Designing a minibinder against a PqqD family protein

The target is a PqqD family protein from Brevundimonas, or possibly one domain of it, with the sequence: MNVSETFVADPEVVASEVDGGAALLDLRSSQYYGLNPVGAFVWDQIQTPKTLDALASAVADAFDVGVSDCRADIARLLEDFASAGVVQRHA

The starting design is an 87-residue minibinder: QNVSDSFFFPINSYPLIIKILLAIIEKLNYDLEQERDEERRRKIRRKIRIGAEILSEAKENLGSDDESSFEEFLEKFKDFILELLKQ

Predicted complex (target, then binder):
């Protein structure tokens, strides 16, 4: 994952806010996913294209943690989104 | 196993769907308490009623391992999620 790469939610994935998280439905595959509160926050951020560093900074601010404490978790989350096909990535 | 450590996970079991439905219904009840417009209140109550029916079905199937019944149930859950997204 390079530093300028951006991630954005695939428009064919719909989300519903649930208390403490979100539910995602991929209209193409009929796959259903859950997100915890941090995951749901990241999903909300990537409704517009974002880099890993921008997302890590946003999570750090929103959840009052250090950027170095969450960056790897957010990178893994973005790779999991990409593997599930729910995001578009652009170099 | 600590499910709260998972940021992103497939929805693939009745217990998980029950947890999600309970959270949705709780939010809808809160929205109903805050809403004063009669038409919007009626729409929220309808969503609560549908959610409760789906929740009851999930609870009746708890402990079942019949995959085809689960997939049929998931279509009802999908329809409910799509209905929640309508303005």

The site on the target includes strand residues V14 to V18, A22 to L25 and S30 to L35. Around them lie loop residues L27, N36 and V86, and helical residues G39, L77, D80, F81 and A84. All structures here are models, and every statement about binding is a prediction drawn from them, with nothing measured.

Each variant carries one or two swaps in the binder and is compared with the reference, the best design so far. The first reference is the starting design, which the modeling cannot place on the target with confidence.

The first variant, F7P+F77W, is computed to be favorable and becomes the reference. The binder now has a defined position. In its loop, P7 makes a backbone-to-backbone hydrogen bond with target N36 and rests against target L77. Proline restricts the backbone and may hold this loop in a suitable shape. W77, in the binder's third helix, makes no lasting contact with the target, but the swaps arrive together and neither can take the credit alone.

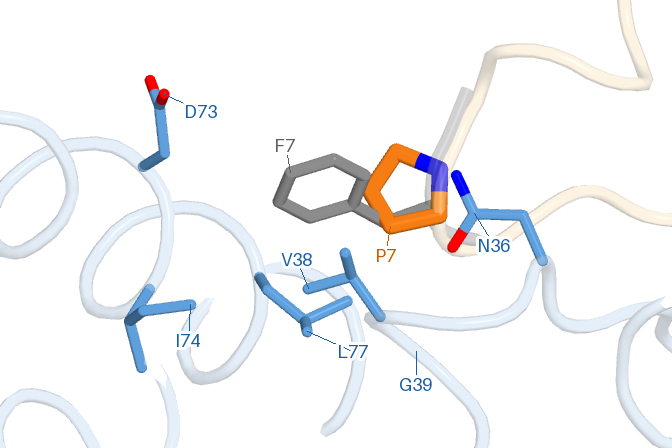
F7P near target N36 and L77, with the old side chain in gray, the new one in orange and target residues in blue. Dashes in these pictures mark polar contacts in a single prediction; the discussion ignores those that don't recur across predictions.

With I11A+L74P, predicted binding is far weaker, and the binder has no reliable placement. In the reference, loop residue I11 hydrogen-bonds backbone to backbone with target Y32 and lies against Y32, Y33 and G34. L74, in the third helix, also touches Y32. Alanine removes most of one hydrophobic side chain and proline tends to break helices, so either could be responsible.

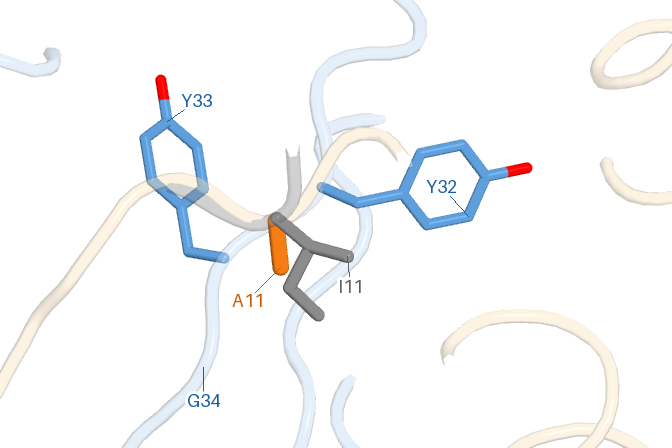
I11A beside target Y32, Y33 and G34.

A23L sends computed binding sharply down. The binder's A23, in the first helix, sits against target V18, and with leucine there the model finds no dependable pose. The likely reason is that the helix comes close enough to leave room for a methyl group but not for a larger, branched side chain.

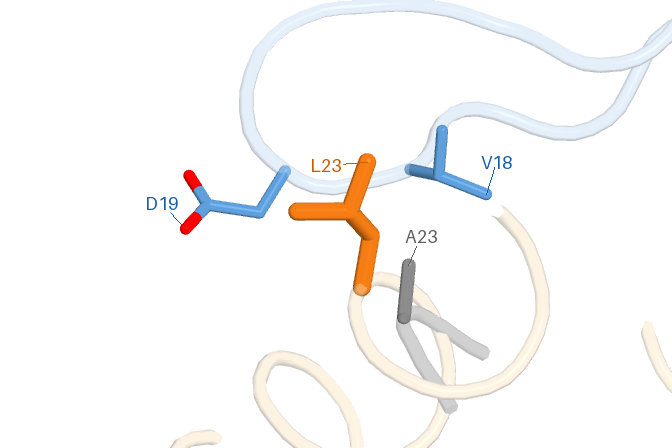
A23L next to target V18 and D19.

For F8W+F9V, predicted affinity is much lower. Both positions lie in the binder's short strand. F8 nestles among target Y33, L35, L77, D80, F81 and A84, a mostly hydrophobic pocket. F9 pairs its backbone with target G34 and touches G34 and L35. The variant cannot be docked confidently. Tryptophan may be too large for the pocket, though the loss of the ring at position 9 could also matter.

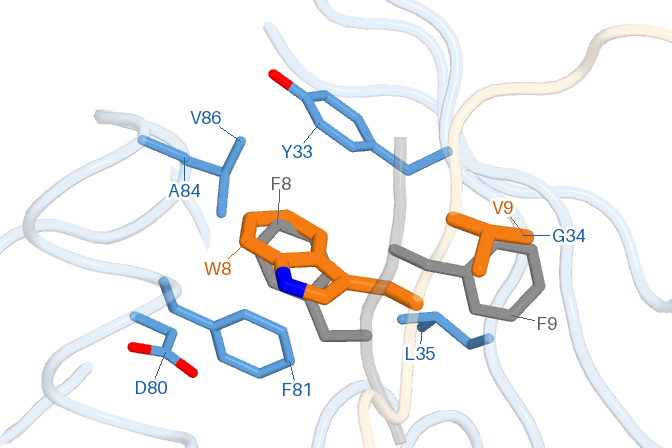
F8W+F9V with target Y33, G34, L35, D80, F81 and A84.

F8Y+E26D is computed to be strongly unfavorable, and the pose becomes uncertain. Tyrosine adds only a hydroxyl to F8, but burying a polar group among nonpolar side chains can be costly. E26, in the first helix, lies near the like-charged target D19, and aspartate keeps that charge while suiting a helix less well. The pocket is the more plausible source of trouble, although this pair cannot prove it.

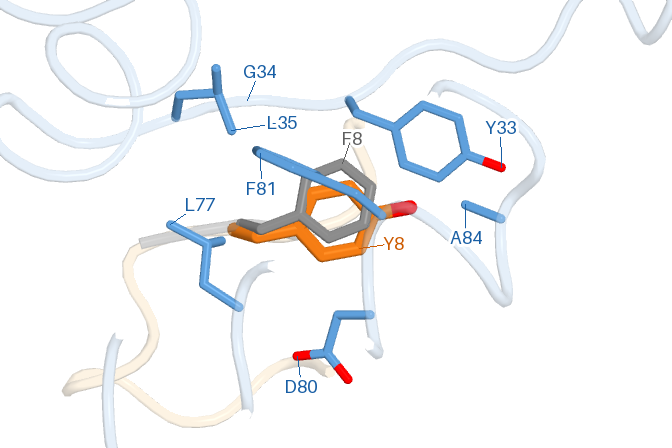
F8Y among target Y33, L35, L77, D80, F81 and A84.

Computed binding goes down with P10D+I11V. Before the swaps, P10 in the binder's strand leans on target Y33, and I11 covers Y32 to G34. Afterward, no trustworthy pose remains. Aspartate offers an aromatic ring little nonpolar surface, and valine is one carbon smaller than isoleucine, so both may loosen the fit along this target strand.

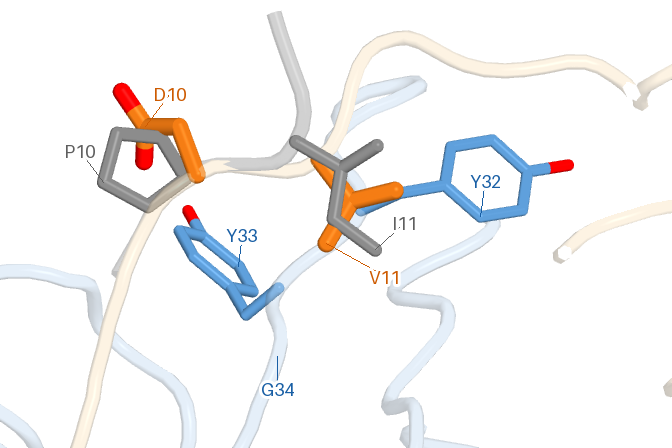
P10D+I11V alongside target Y32, Y33 and G34.

F8L+F9L makes predicted binding much weaker. The model can no longer settle where the binder sits, so neither F8's pocket contacts nor F9's pairing with target G34 can be traced. Leucine is hydrophobic too, which suggests that at least one of these positions needs the size or flatness of a ring.

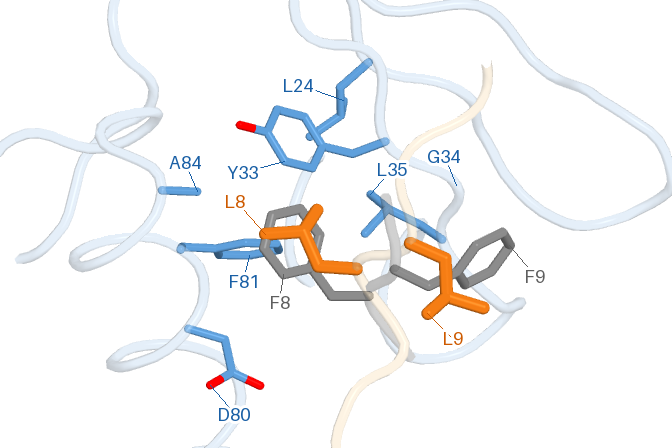
F8L+F9L near target Y33, G34, L35 and F81.

Predicted affinity is higher for S6L+I20Y, which becomes the reference. In the first helix, I20 only grazes target A23, whereas Y20 spreads across target V18, A22, A23 and G34. These small or nonpolar residues plausibly make a good bed for a broad ring. In the loop, L6 gives up the backbone hydrogen bond that S6 makes to target N36 and merely brushes that residue. The binder's E26 also no longer lies close to target D19, which may ease repulsion. The tyrosine is the obvious explanation, but it is not tested alone.

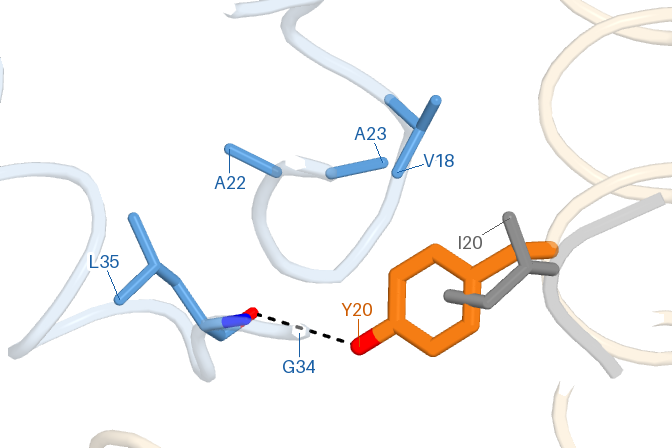
I20Y with target V18, A22, A23 and G34.

K27N leaves predicted binding essentially unchanged, and the reference keeps its lysine. K27, in the first helix, lies against target E17, while asparagine hydrogen-bonds to that residue's backbone. One modest contact seems to replace another of similar worth.

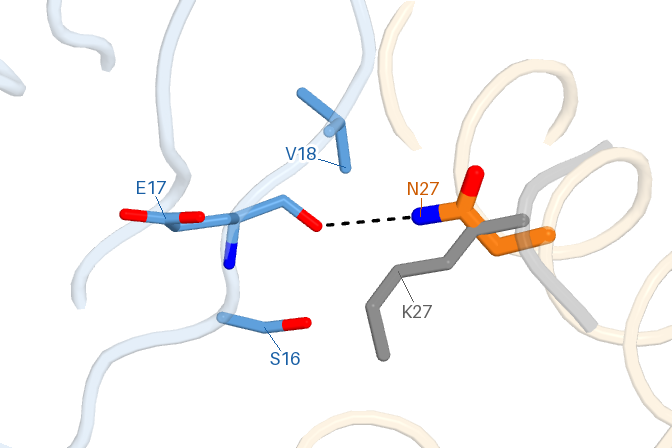
K27N near target S16, E17 and V18.

F9Y is computed to be highly unfavorable. F9 pairs with the backbone of target G34 and sits against it, but the tyrosine variant has no convincing placement. Those contacts do not explain why an added hydroxyl should matter so much.

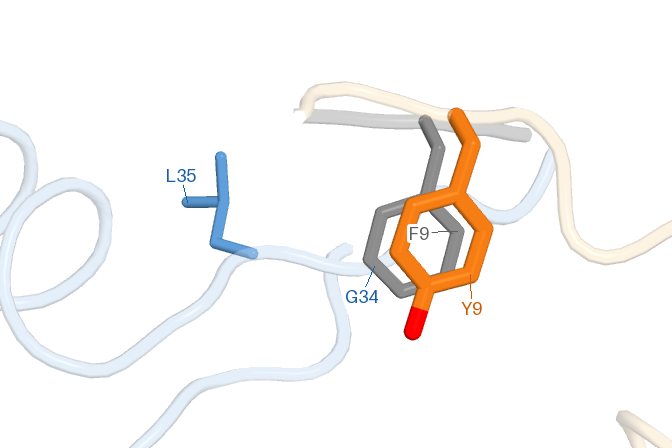
F9Y beside target G34 and L35.

With P10K, computed binding goes up, and this variant becomes the reference. P10 touches target Y33, and K10 keeps that contact while also reaching Q31. Lysine's long carbon chain can lie along an aromatic ring with its charge left in water. It also restores the backbone NH that proline lacks, and may fit better into a strand.

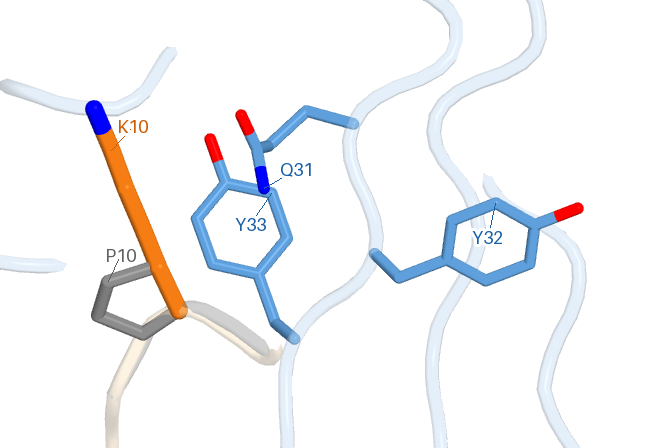
P10K next to target Q31, Y32 and Y33.

Predicted affinity is lower for L6S, so leucine stays. Returning to serine restores the backbone hydrogen bond to target N36, where leucine makes only a glancing contact. The contacts therefore do not account for the result. This reversal does suggest that the earlier gain from S6L+I20Y need not belong wholly to the tyrosine, and it shows that an extra hydrogen bond is no guarantee of improvement.

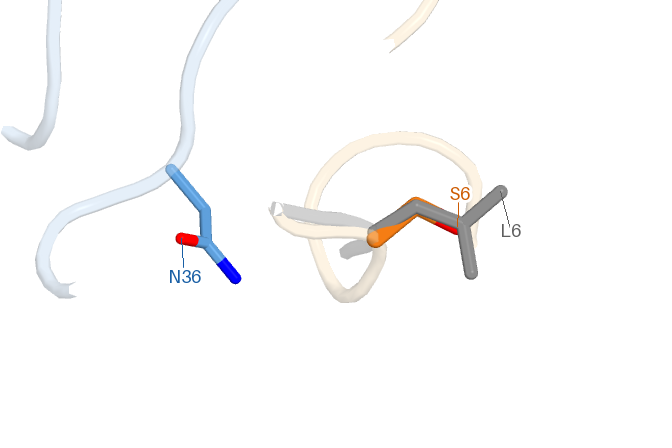
L6S beside target N36.

I11H gives far weaker predicted binding and an unresolved pose. This time position 11 changes alone, so the loss can be assigned to it. Isoleucine lays a branched, nonpolar side chain over target Y32, Y33 and G34 while its backbone bonds to Y32. Histidine is flat and more polar, and probably fits that surface poorly.

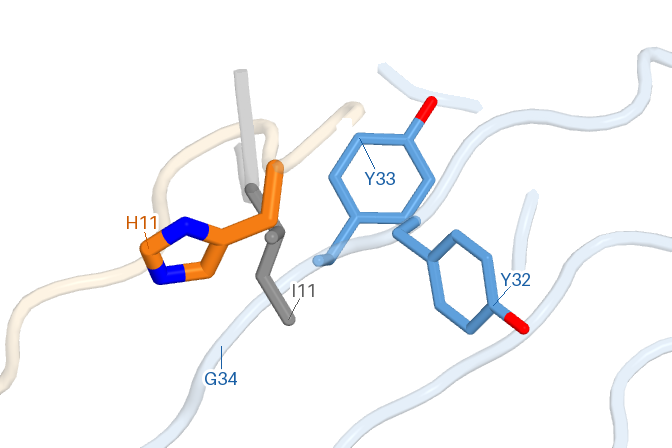
I11H with target Y32, Y33 and G34.

F9Y, now made in the reference that carries K10, is computed to be favorable and is carried forward. Y9 keeps the same backbone hydrogen bond and contact with target G34 as phenylalanine. Elsewhere, the binder's K27 gains a hydrogen bond to the backbone of target E17. The only sequence difference from the earlier F9Y variant is lysine in place of proline next door. The contacts leave the reversal unexplained, but a swap's predicted effect can evidently depend on its neighbors.

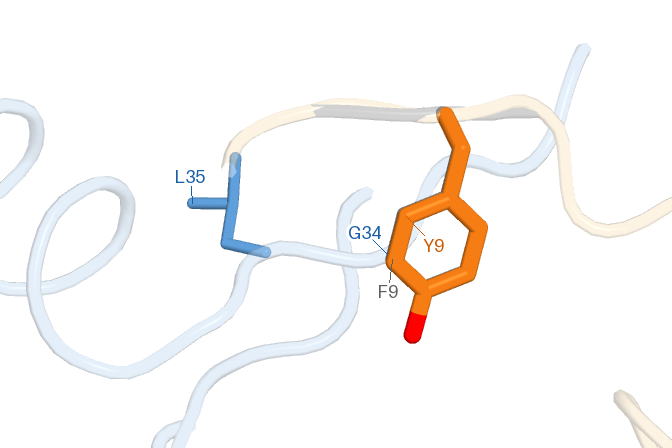
F9Y in the K10 background, near target G34 and L35.

Computed binding falls steeply with I11E, and the binder again lacks a credible position. Glutamate puts a charge where isoleucine meets target Y32, Y33 and G34, and shielding that charge from water would be expensive. Together with the histidine result, this points to a need for a well-fitting nonpolar side chain.

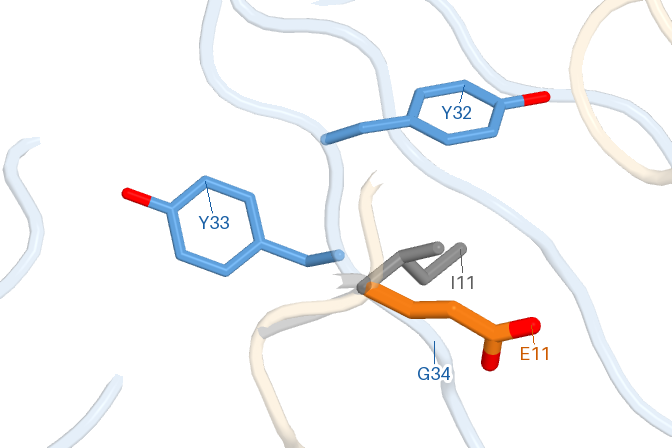
I11E alongside target Y32, Y33 and G34.

E33K makes no real difference to predicted affinity and is not kept. The binder's position 33, in the first helix, has no persistent contact with the target as either residue, which is probably why it tolerates a reversal of charge.

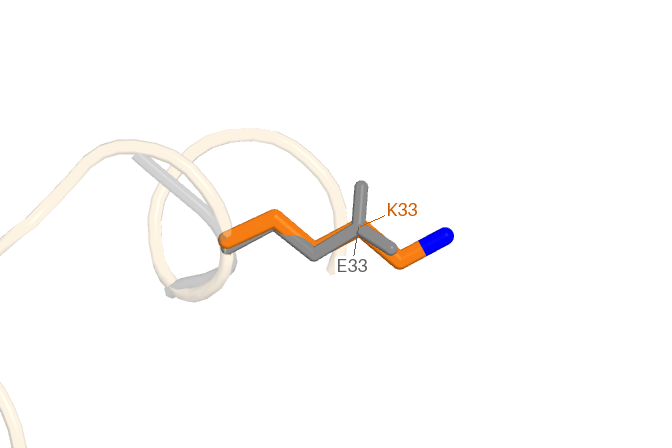
E33K, with no target residue near enough to be drawn.

For I17F+S64T, predicted binding is much weaker, so the reference stands. Neither binder position, 17 in the first helix or 64 in a loop, holds a contact with the target before or after. The hydrogen bond from the binder's K27 to target E17 disappears, but that hardly explains so large a drop. The bulkier phenylalanine might shift the binder's own packing, though the two swaps cannot be separated.

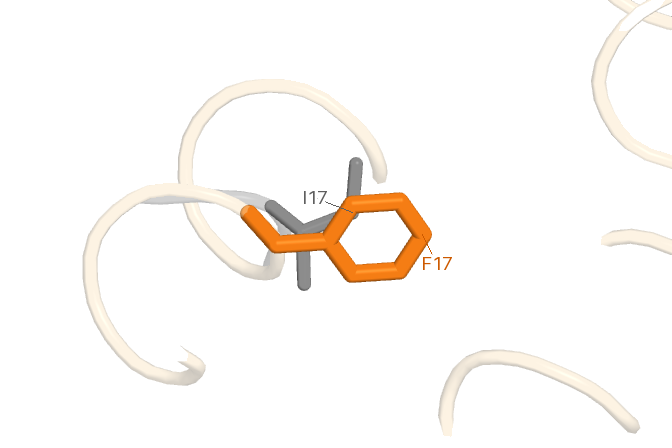
I17F, with no target residue within drawing range.

The best design overall combines S6L, F7P, F9Y, P10K, I20Y and F77W. Its modeled interface is confident, and its predicted binding is far stronger than that of the starting design.

Its sequence is: QNVSDLPFYKINSYPLIIKYLLAIIEKLNYDLEQERDEERRRKIRRKIRIGAEILSEAKENLGSDDESSFEEFLEKWKDFILELLKQ

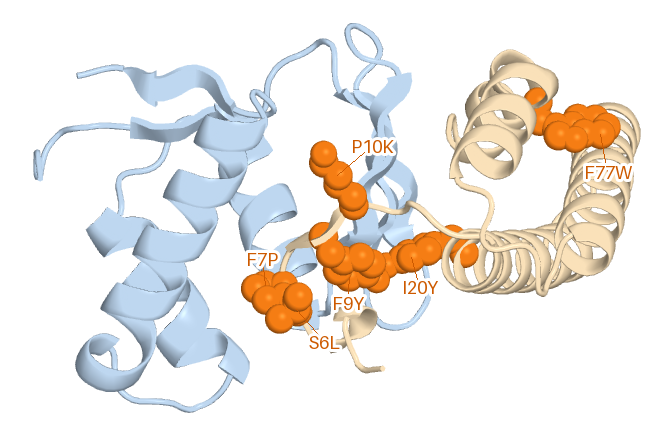
The final complex, with the target in pale blue, the binder in pale orange and the side chains that differ from the start as orange spheres.

Against this target, the predictions favor a short binder segment running alongside target Y32 to N36, held by backbone hydrogen bonds from binder positions 5, 7, 9 and 11. Phenylalanine at 8 fills the hydrophobic pocket and isoleucine at 11 covers target Y32 to G34. Every variant that replaces either fares worse, though only position 11 is tested alone. Leucine is preferred to serine at 6, and lysine to proline at 10. Proline at 7 comes with the first confident model, and tyrosine at 9 helps only in the design that already has K10.

Around that segment, the models favor a first helix with a broad ring at 20 and a small side chain at 23, both facing target V18, while 27 accepts lysine or asparagine. The third helix supplies mostly nonpolar contacts, largely untested by these swaps. Its L74 and I81 meet target Y32, L82 meets V14, L25 and L27, L85 meets S16 and L25, and K78 hydrogen-bonds to S30. The predictions argue against polar or charged residues at 11, extra bulk at 23 and replacing F8, and against assuming that positions away from the interface are always free to change.